# Reading mutations in a nanobody against a Dictyostelium barrel protein

The target is a stress-response A/B barrel domain-containing protein from Dictyostelium, possibly just one domain of it.

Target sequence: MEESSNKSLEHIVFFMLKPFENDEMETIKKIIYEISLINGVVYCFFEKNLSERSKGYNYFLRIGLESENDLLVYQTHNSHTKLKKFLKNYEIDILILDFYIPKIYKHHPSTQNSKINKLVL

Starting nanobody, numbered sequentially along the chain: DVQLVESGGGVVQPGGSLRLSCVASGYTSSGLSMGWYRQAPGKEREKVAHISYDGSLDYADSAKGRFTISRDESKNTVYLQMNSLRPEDTAAYYCRAYVLDTMRIYWGQGTLVTVSS

None of these binders was made or tested, so every structure and binding effect here is a prediction.

## 1. D101G + Y106Q

In the binder's CDR3, Asp101 grazes target Lys29, and Tyr106 has no steady partner. What does D101G + Y106Q do to the starting design, our first incumbent?

The predicted effect is strongly negative, and no reliable binding mode emerges. Losing a charge near Lys29 or loosening the loop with glycine could be responsible, but so could the tyrosine's removal.

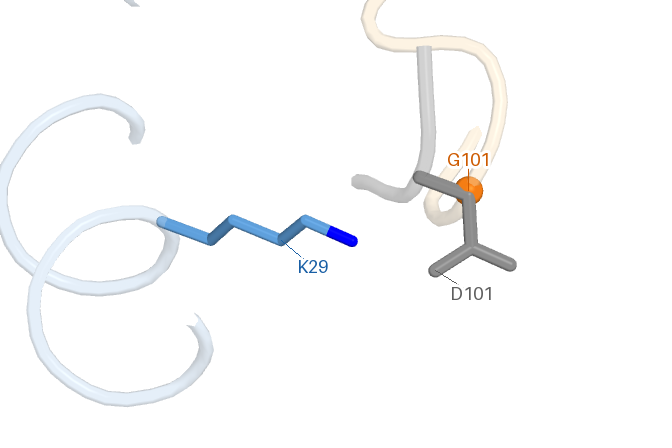
D101G on the incumbent's pose near target Lys29, with old side chains gray, new ones orange and target residues blue. Throughout, dashed lines are the polar contacts of just the one model drawn; some don't hold up in repeat predictions, and the text doesn't count them.

## 2. H50M + S52F

The binder's CDR2 residues His50 and Ser52 both hydrogen-bond to target Tyr33, and His50 also contacts Leu37. How does H50M + S52F fare?

It is predicted to weaken binding sharply, leaving the complex uncertain. Two hydrophobic replacements probably forfeit both hydrogen bonds, though their separate costs are unknown.

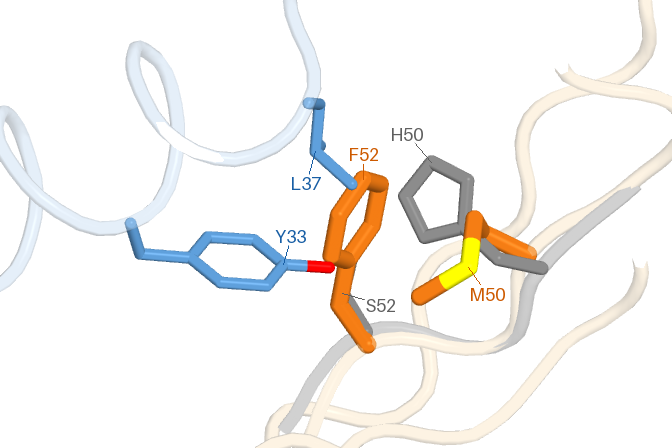
H50M + S52F on the incumbent's pose, with target Tyr33 and Leu37.

## 3. G31I + V99I

Neither Gly31 in the binder's CDR1 nor Val99 in its CDR3 touches the target consistently. What follows from G31I + V99I?

The predicted effect is very negative, with no dependable pose. The contacts do not explain this, although added bulk might distort the loops.

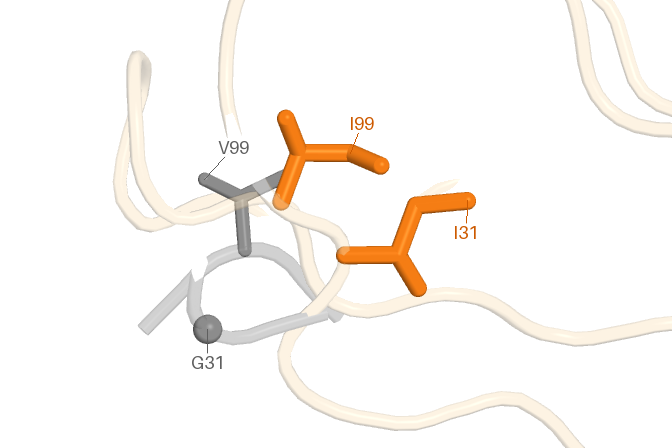
G31I + V99I on the incumbent's pose, with no target residue close enough to draw.

## 4. S52K + Y53A

Binder Ser52 hydrogen-bonds to target Tyr33, while its neighbor Tyr53 rests against Lys30 and Tyr33. What happens with S52K + Y53A?

Predicted binding weakens greatly, and the mutant cannot be placed with confidence. It loses an aromatic surface and brings positive charge toward a lysine-bearing helix, either of which could hurt.

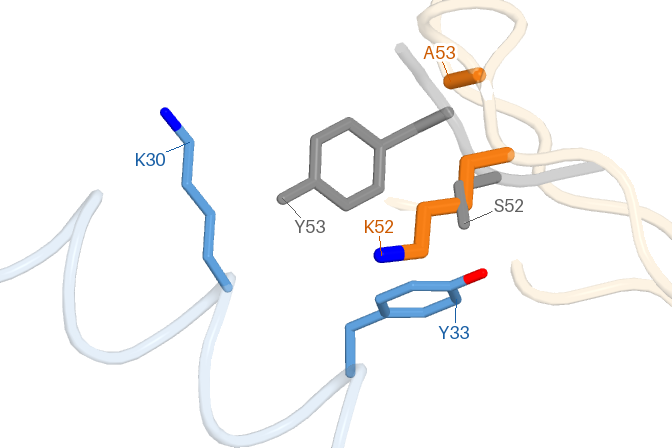
S52K + Y53A on the incumbent's pose, with target Lys30 and Tyr33.

## 5. Y98L

Tyr98 in the binder's CDR3 lies against target Tyr33 and Ser36. What is the effect of Y98L?

This single mutation is predicted to weaken binding severely, and no convincing pose remains. Leucine is hydrophobic, but probably cannot reproduce the ring's flat fit against the helix.

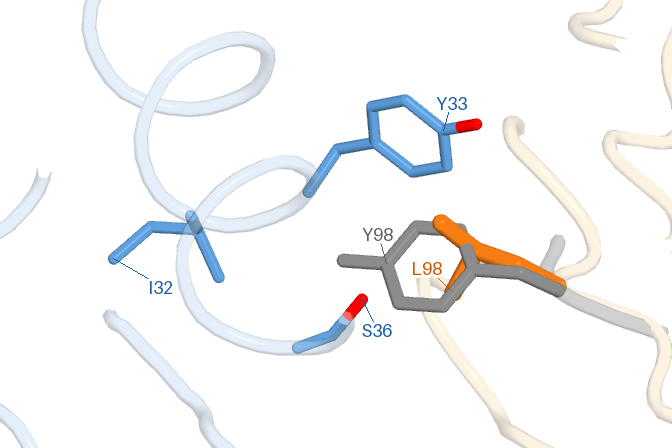
Y98L on the incumbent's pose, with target Ile32, Tyr33 and Ser36.

## 6. S52T + Y98L

Binder Ser52 and Tyr98 both meet target Tyr33, the serine through a hydrogen bond. How does S52T + Y98L compare with the incumbent?

Its predicted effect is heavily negative, and the binding mode is unresolved. Threonine keeps a hydroxyl, but Y98L is damaging by itself, so we learn little about position 52.

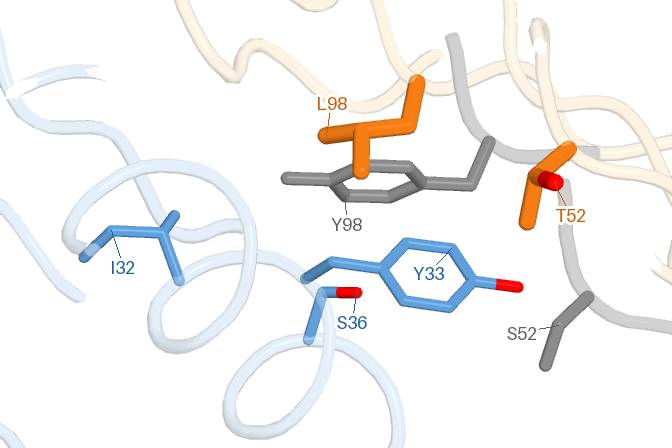
S52T + Y98L, with target Ile32, Tyr33 and Ser36.

## 7. L100Y

Leu100 in the binder's CDR3 contacts only target Lys29. What does L100Y change?

The predicted effect is positive, and this mutant becomes the incumbent. Tyr100 hydrogen-bonds to target Glu26 and lies against Glu26, Lys29, Lys30 and Tyr33. Tyrosine plausibly suits this stretch of helix because its ring covers the carbon portions of long charged side chains while its hydroxyl reaches a carboxylate.

The pose also shifts. Binder Ile105 meets target Tyr43, and binder Trp107 contacts target Val42 and hydrogen-bonds to its backbone. Binder Arg45 leaves target Pro109, and binder Ser52 loses its packing against target Tyr33.

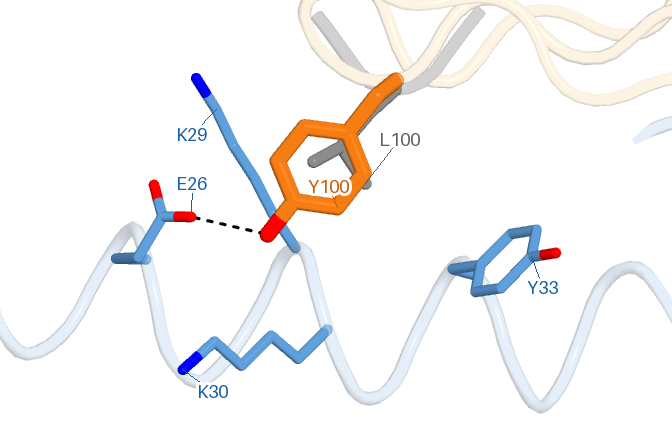
L100Y, with target Glu26, Lys29, Lys30 and Tyr33.

## 8. Y98W + I105L

Binder Tyr98 covers target Tyr33 and Ser36, and Ile105, also in CDR3, sits against Ser36, Val42 and Tyr43. What comes of Y98W + I105L?

The pair is predicted to weaken binding drastically, with no trustworthy pose. Both mutations keep the chemical class but change the shape, and either might spoil a close fit.

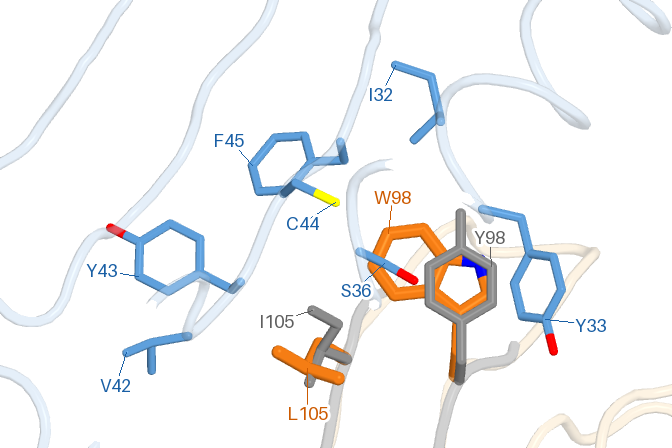
Y98W + I105L on the incumbent's pose, with target Ile32, Tyr33, Ser36 and Val42 through Phe45.

## 9. I105L

Binder Ile105 spans target Ser36, on the helix, and Val42 and Tyr43, on a strand. What does I105L do alone?

The predicted effect is strongly negative. The pose moves, and Leu105 keeps only the contact with Tyr43. Since the two residues are isomers, the position of the branch appears to matter. This loss also means the previous result cannot be pinned on Y98W.

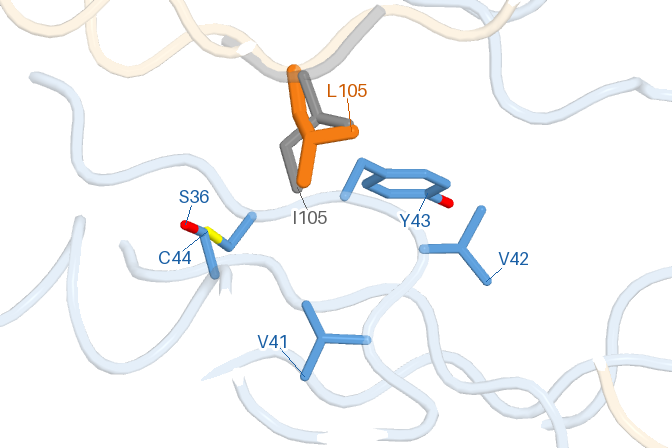
I105L, with target Ser36 and Val41 through Cys44.

## 10. S33A + T102S

Ser33 in the binder's CDR1 now contacts target Tyr33 without a hydrogen bond, and Thr102 in CDR3 just brushes Glu47. How does S33A + T102S turn out?

It is predicted to strengthen binding, and both mutations join Tyr100 in the new incumbent. Ala33 still contacts target Tyr33, and Ser102 still only brushes Glu47. Shedding an unused hydroxyl at position 33 might help, but the contacts reveal no cause, and neither mutation can be credited alone.

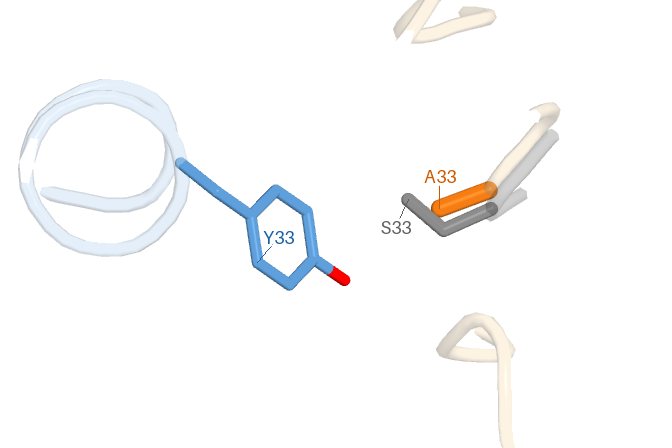
S33A, with target Tyr33.

## 11. M103Y + I105F

In the binder's CDR3, Met103 nestles against target Lys29, Ile32 and Phe46, while Ile105 contacts Ser36 and Tyr43. What is the result of M103Y + I105F?

Predicted binding becomes much weaker, and no clear pose is found. Rigid rings may not fit between the target's helix and strand, though either mutation could be the cause.

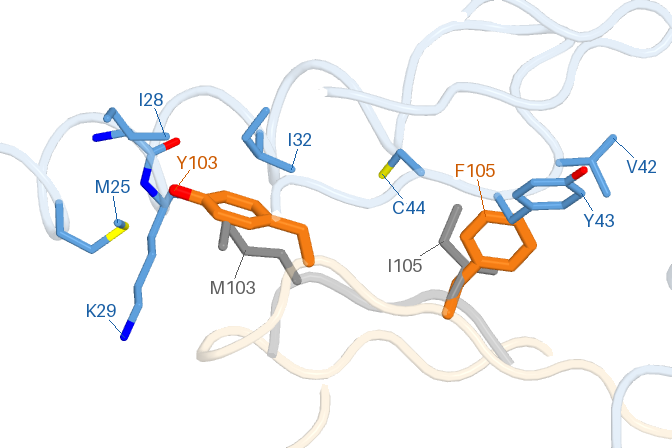
M103Y + I105F on the incumbent's pose, with target Met25, Ile28, Lys29, Ile32 and Val42 through Cys44.

## 12. M103W + I105W

Binder Met103 and Ile105 offer nonaromatic hydrophobic surfaces to target residues including Ile32, Phe46 and Tyr43. What about M103W + I105W?

The predicted effect is again very negative, with the placement in doubt. Two bulky indoles probably crowd the interface, but their contributions cannot be separated.

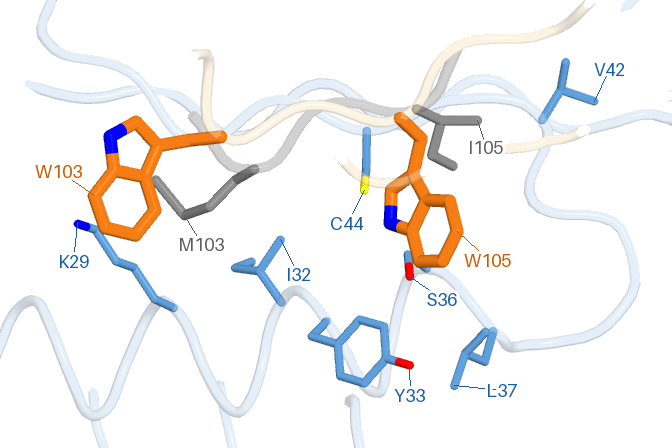
M103W + I105W on the incumbent's pose, with target Lys29, Ile32, Tyr33, Ser36, Leu37, Val42 and Cys44.

## 13. Y53S

The ring of binder Tyr53 now contacts only target Tyr33. What does Y53S do?

It is predicted to weaken binding markedly, and no reliable complex forms in the model. Serine keeps a hydroxyl but lacks the ring and its reach, suggesting that the aromatic contact matters.

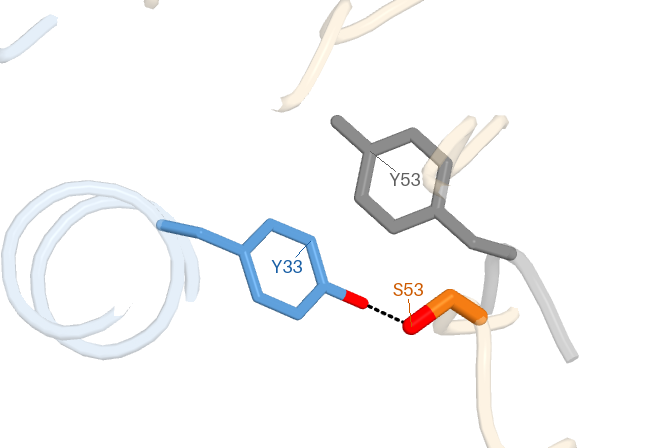
Y53S, with target Tyr33.

## 14. Y100L

Binder Tyr100 lies along target Glu26, Lys29 and Lys30, hydrogen-bonding to Glu26 and the Lys30 backbone. How does Y100L behave alongside Ala33 and Ser102?

The predicted effect is sharply negative. Leu100 reaches only Lys29, and the pose shifts. Binder Ser52 and Tyr53 regain packing with target Tyr33 and Lys30, respectively, but binder Met103 loses target Lys29, and framework Glu44 loses target Glu66 and Ser67. Tyr100 thus seems to anchor the whole arrangement.

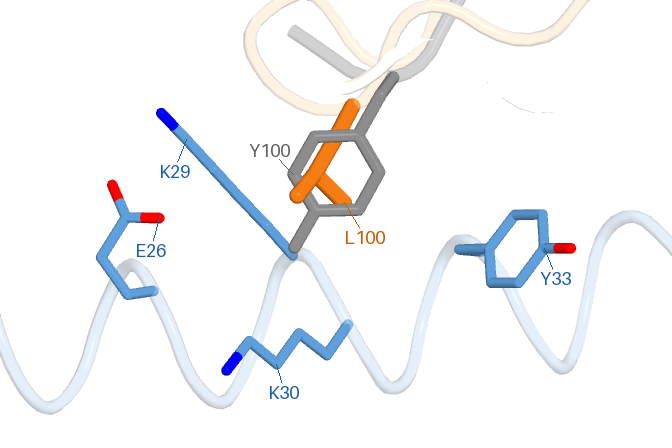
Y100L, with target Glu26, Lys29, Lys30 and Tyr33.

## 15. D101N

In this incumbent, binder Asp101 forms a salt bridge with target Lys29. What happens with D101N?

The mutation is predicted to weaken binding greatly. Asn101 hardly reaches Lys29, and the shifted pose adds a contact between binder Met103 and target Phe45 that does not compensate. Asparagine is about the size of aspartate, so the lost charge is the likely cause.

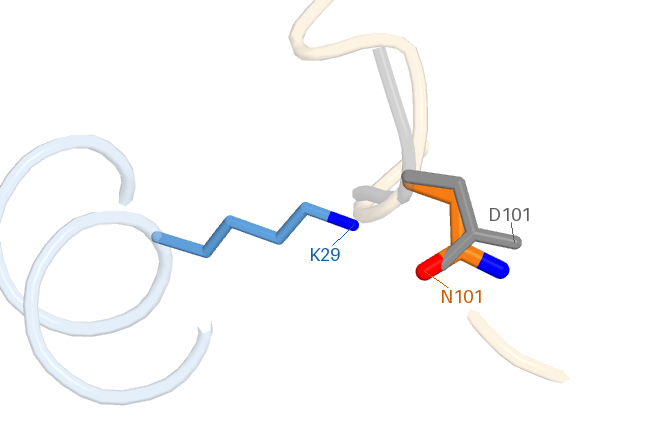
D101N, with target Lys29.

## 16. S52W

Binder Ser52 retains its hydrogen bond to target Tyr33. How does S52W fare?

The predicted effect is severely negative, with no credible pose. Tryptophan removes the hydroxyl and probably overfills the space, consistent with the earlier phenylalanine and lysine mutants.

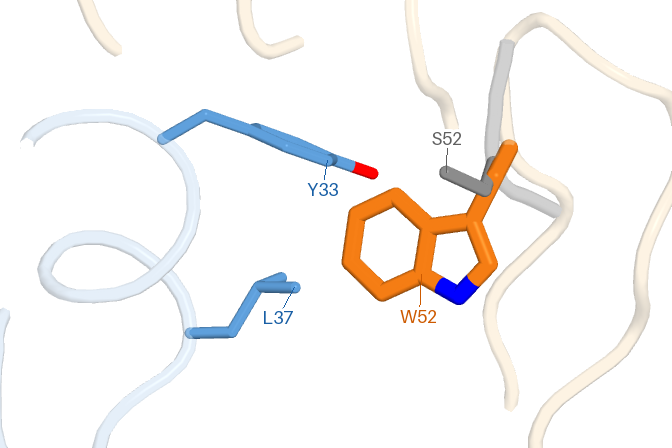
S52W on the incumbent's pose, with target Tyr33 and Leu37.

## 17. I105Y

Binder Ile105 rests against target Ser36 and Tyr43. What follows from I105Y?

Predicted binding is far weaker, and the pose is uncertain. Since leucine also does poorly, size alone is an unlikely explanation, and the site seems to favor isoleucine's particular shape.

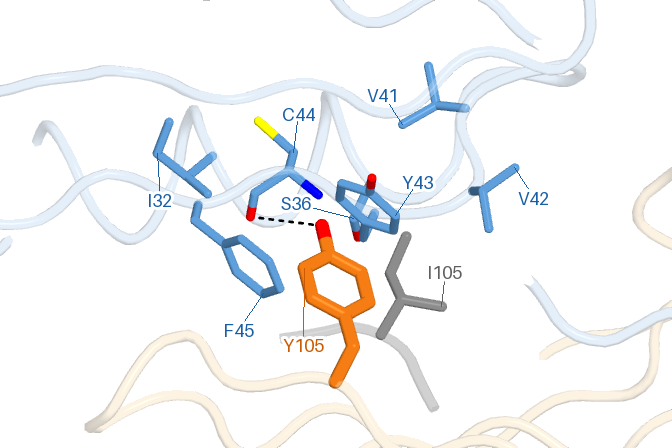
I105Y, with target Ile32, Ser36 and Val41 through Phe45.

## What the predictions favor

The best design carries S33A + L100Y + T102S. It is predicted to bind far better than the start, although its modelled interface is only moderately confident.

Final sequence: DVQLVESGGGVVQPGGSLRLSCVASGYTSSGLAMGWYRQAPGKEREKVAHISYDGSLDYADSAKGRFTISRDESKNTVYLQMNSLRPEDTAAYYCRAYVYDSMRIYWGQGTLVTVSS

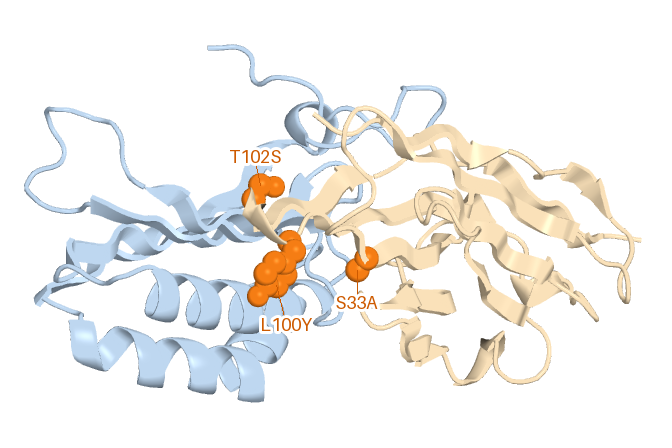
The final complex, with the target pale blue, the binder pale orange and the mutated side chains as orange spheres.

Along the target's helix, the predictions favor binder Tyr100 across Glu26, Lys29 and Lys30, and a negative charge at binder position 101 facing Lys29. Target Tyr33 is best served by rings at binder positions 53 and 98 and a small hydrogen-bonding serine at 52. Binder Ala33 and Ser102 are supported only as a pair.

Between helix and strand, the predictions favor isoleucine at binder position 105 and, less certainly, flexible methionine at 103. Three further binder residues make polar contacts but are never varied: Arg96 with target Ser36, Arg104 with target Glu47, and Trp107 with the target's Val42 backbone.

The changes to avoid in the binder are bulk at 52, lost rings at 53, 98 or 100, a neutral residue at 101, and leucine or aromatics at 105. Even conservative swaps can carry a large predicted cost against this target.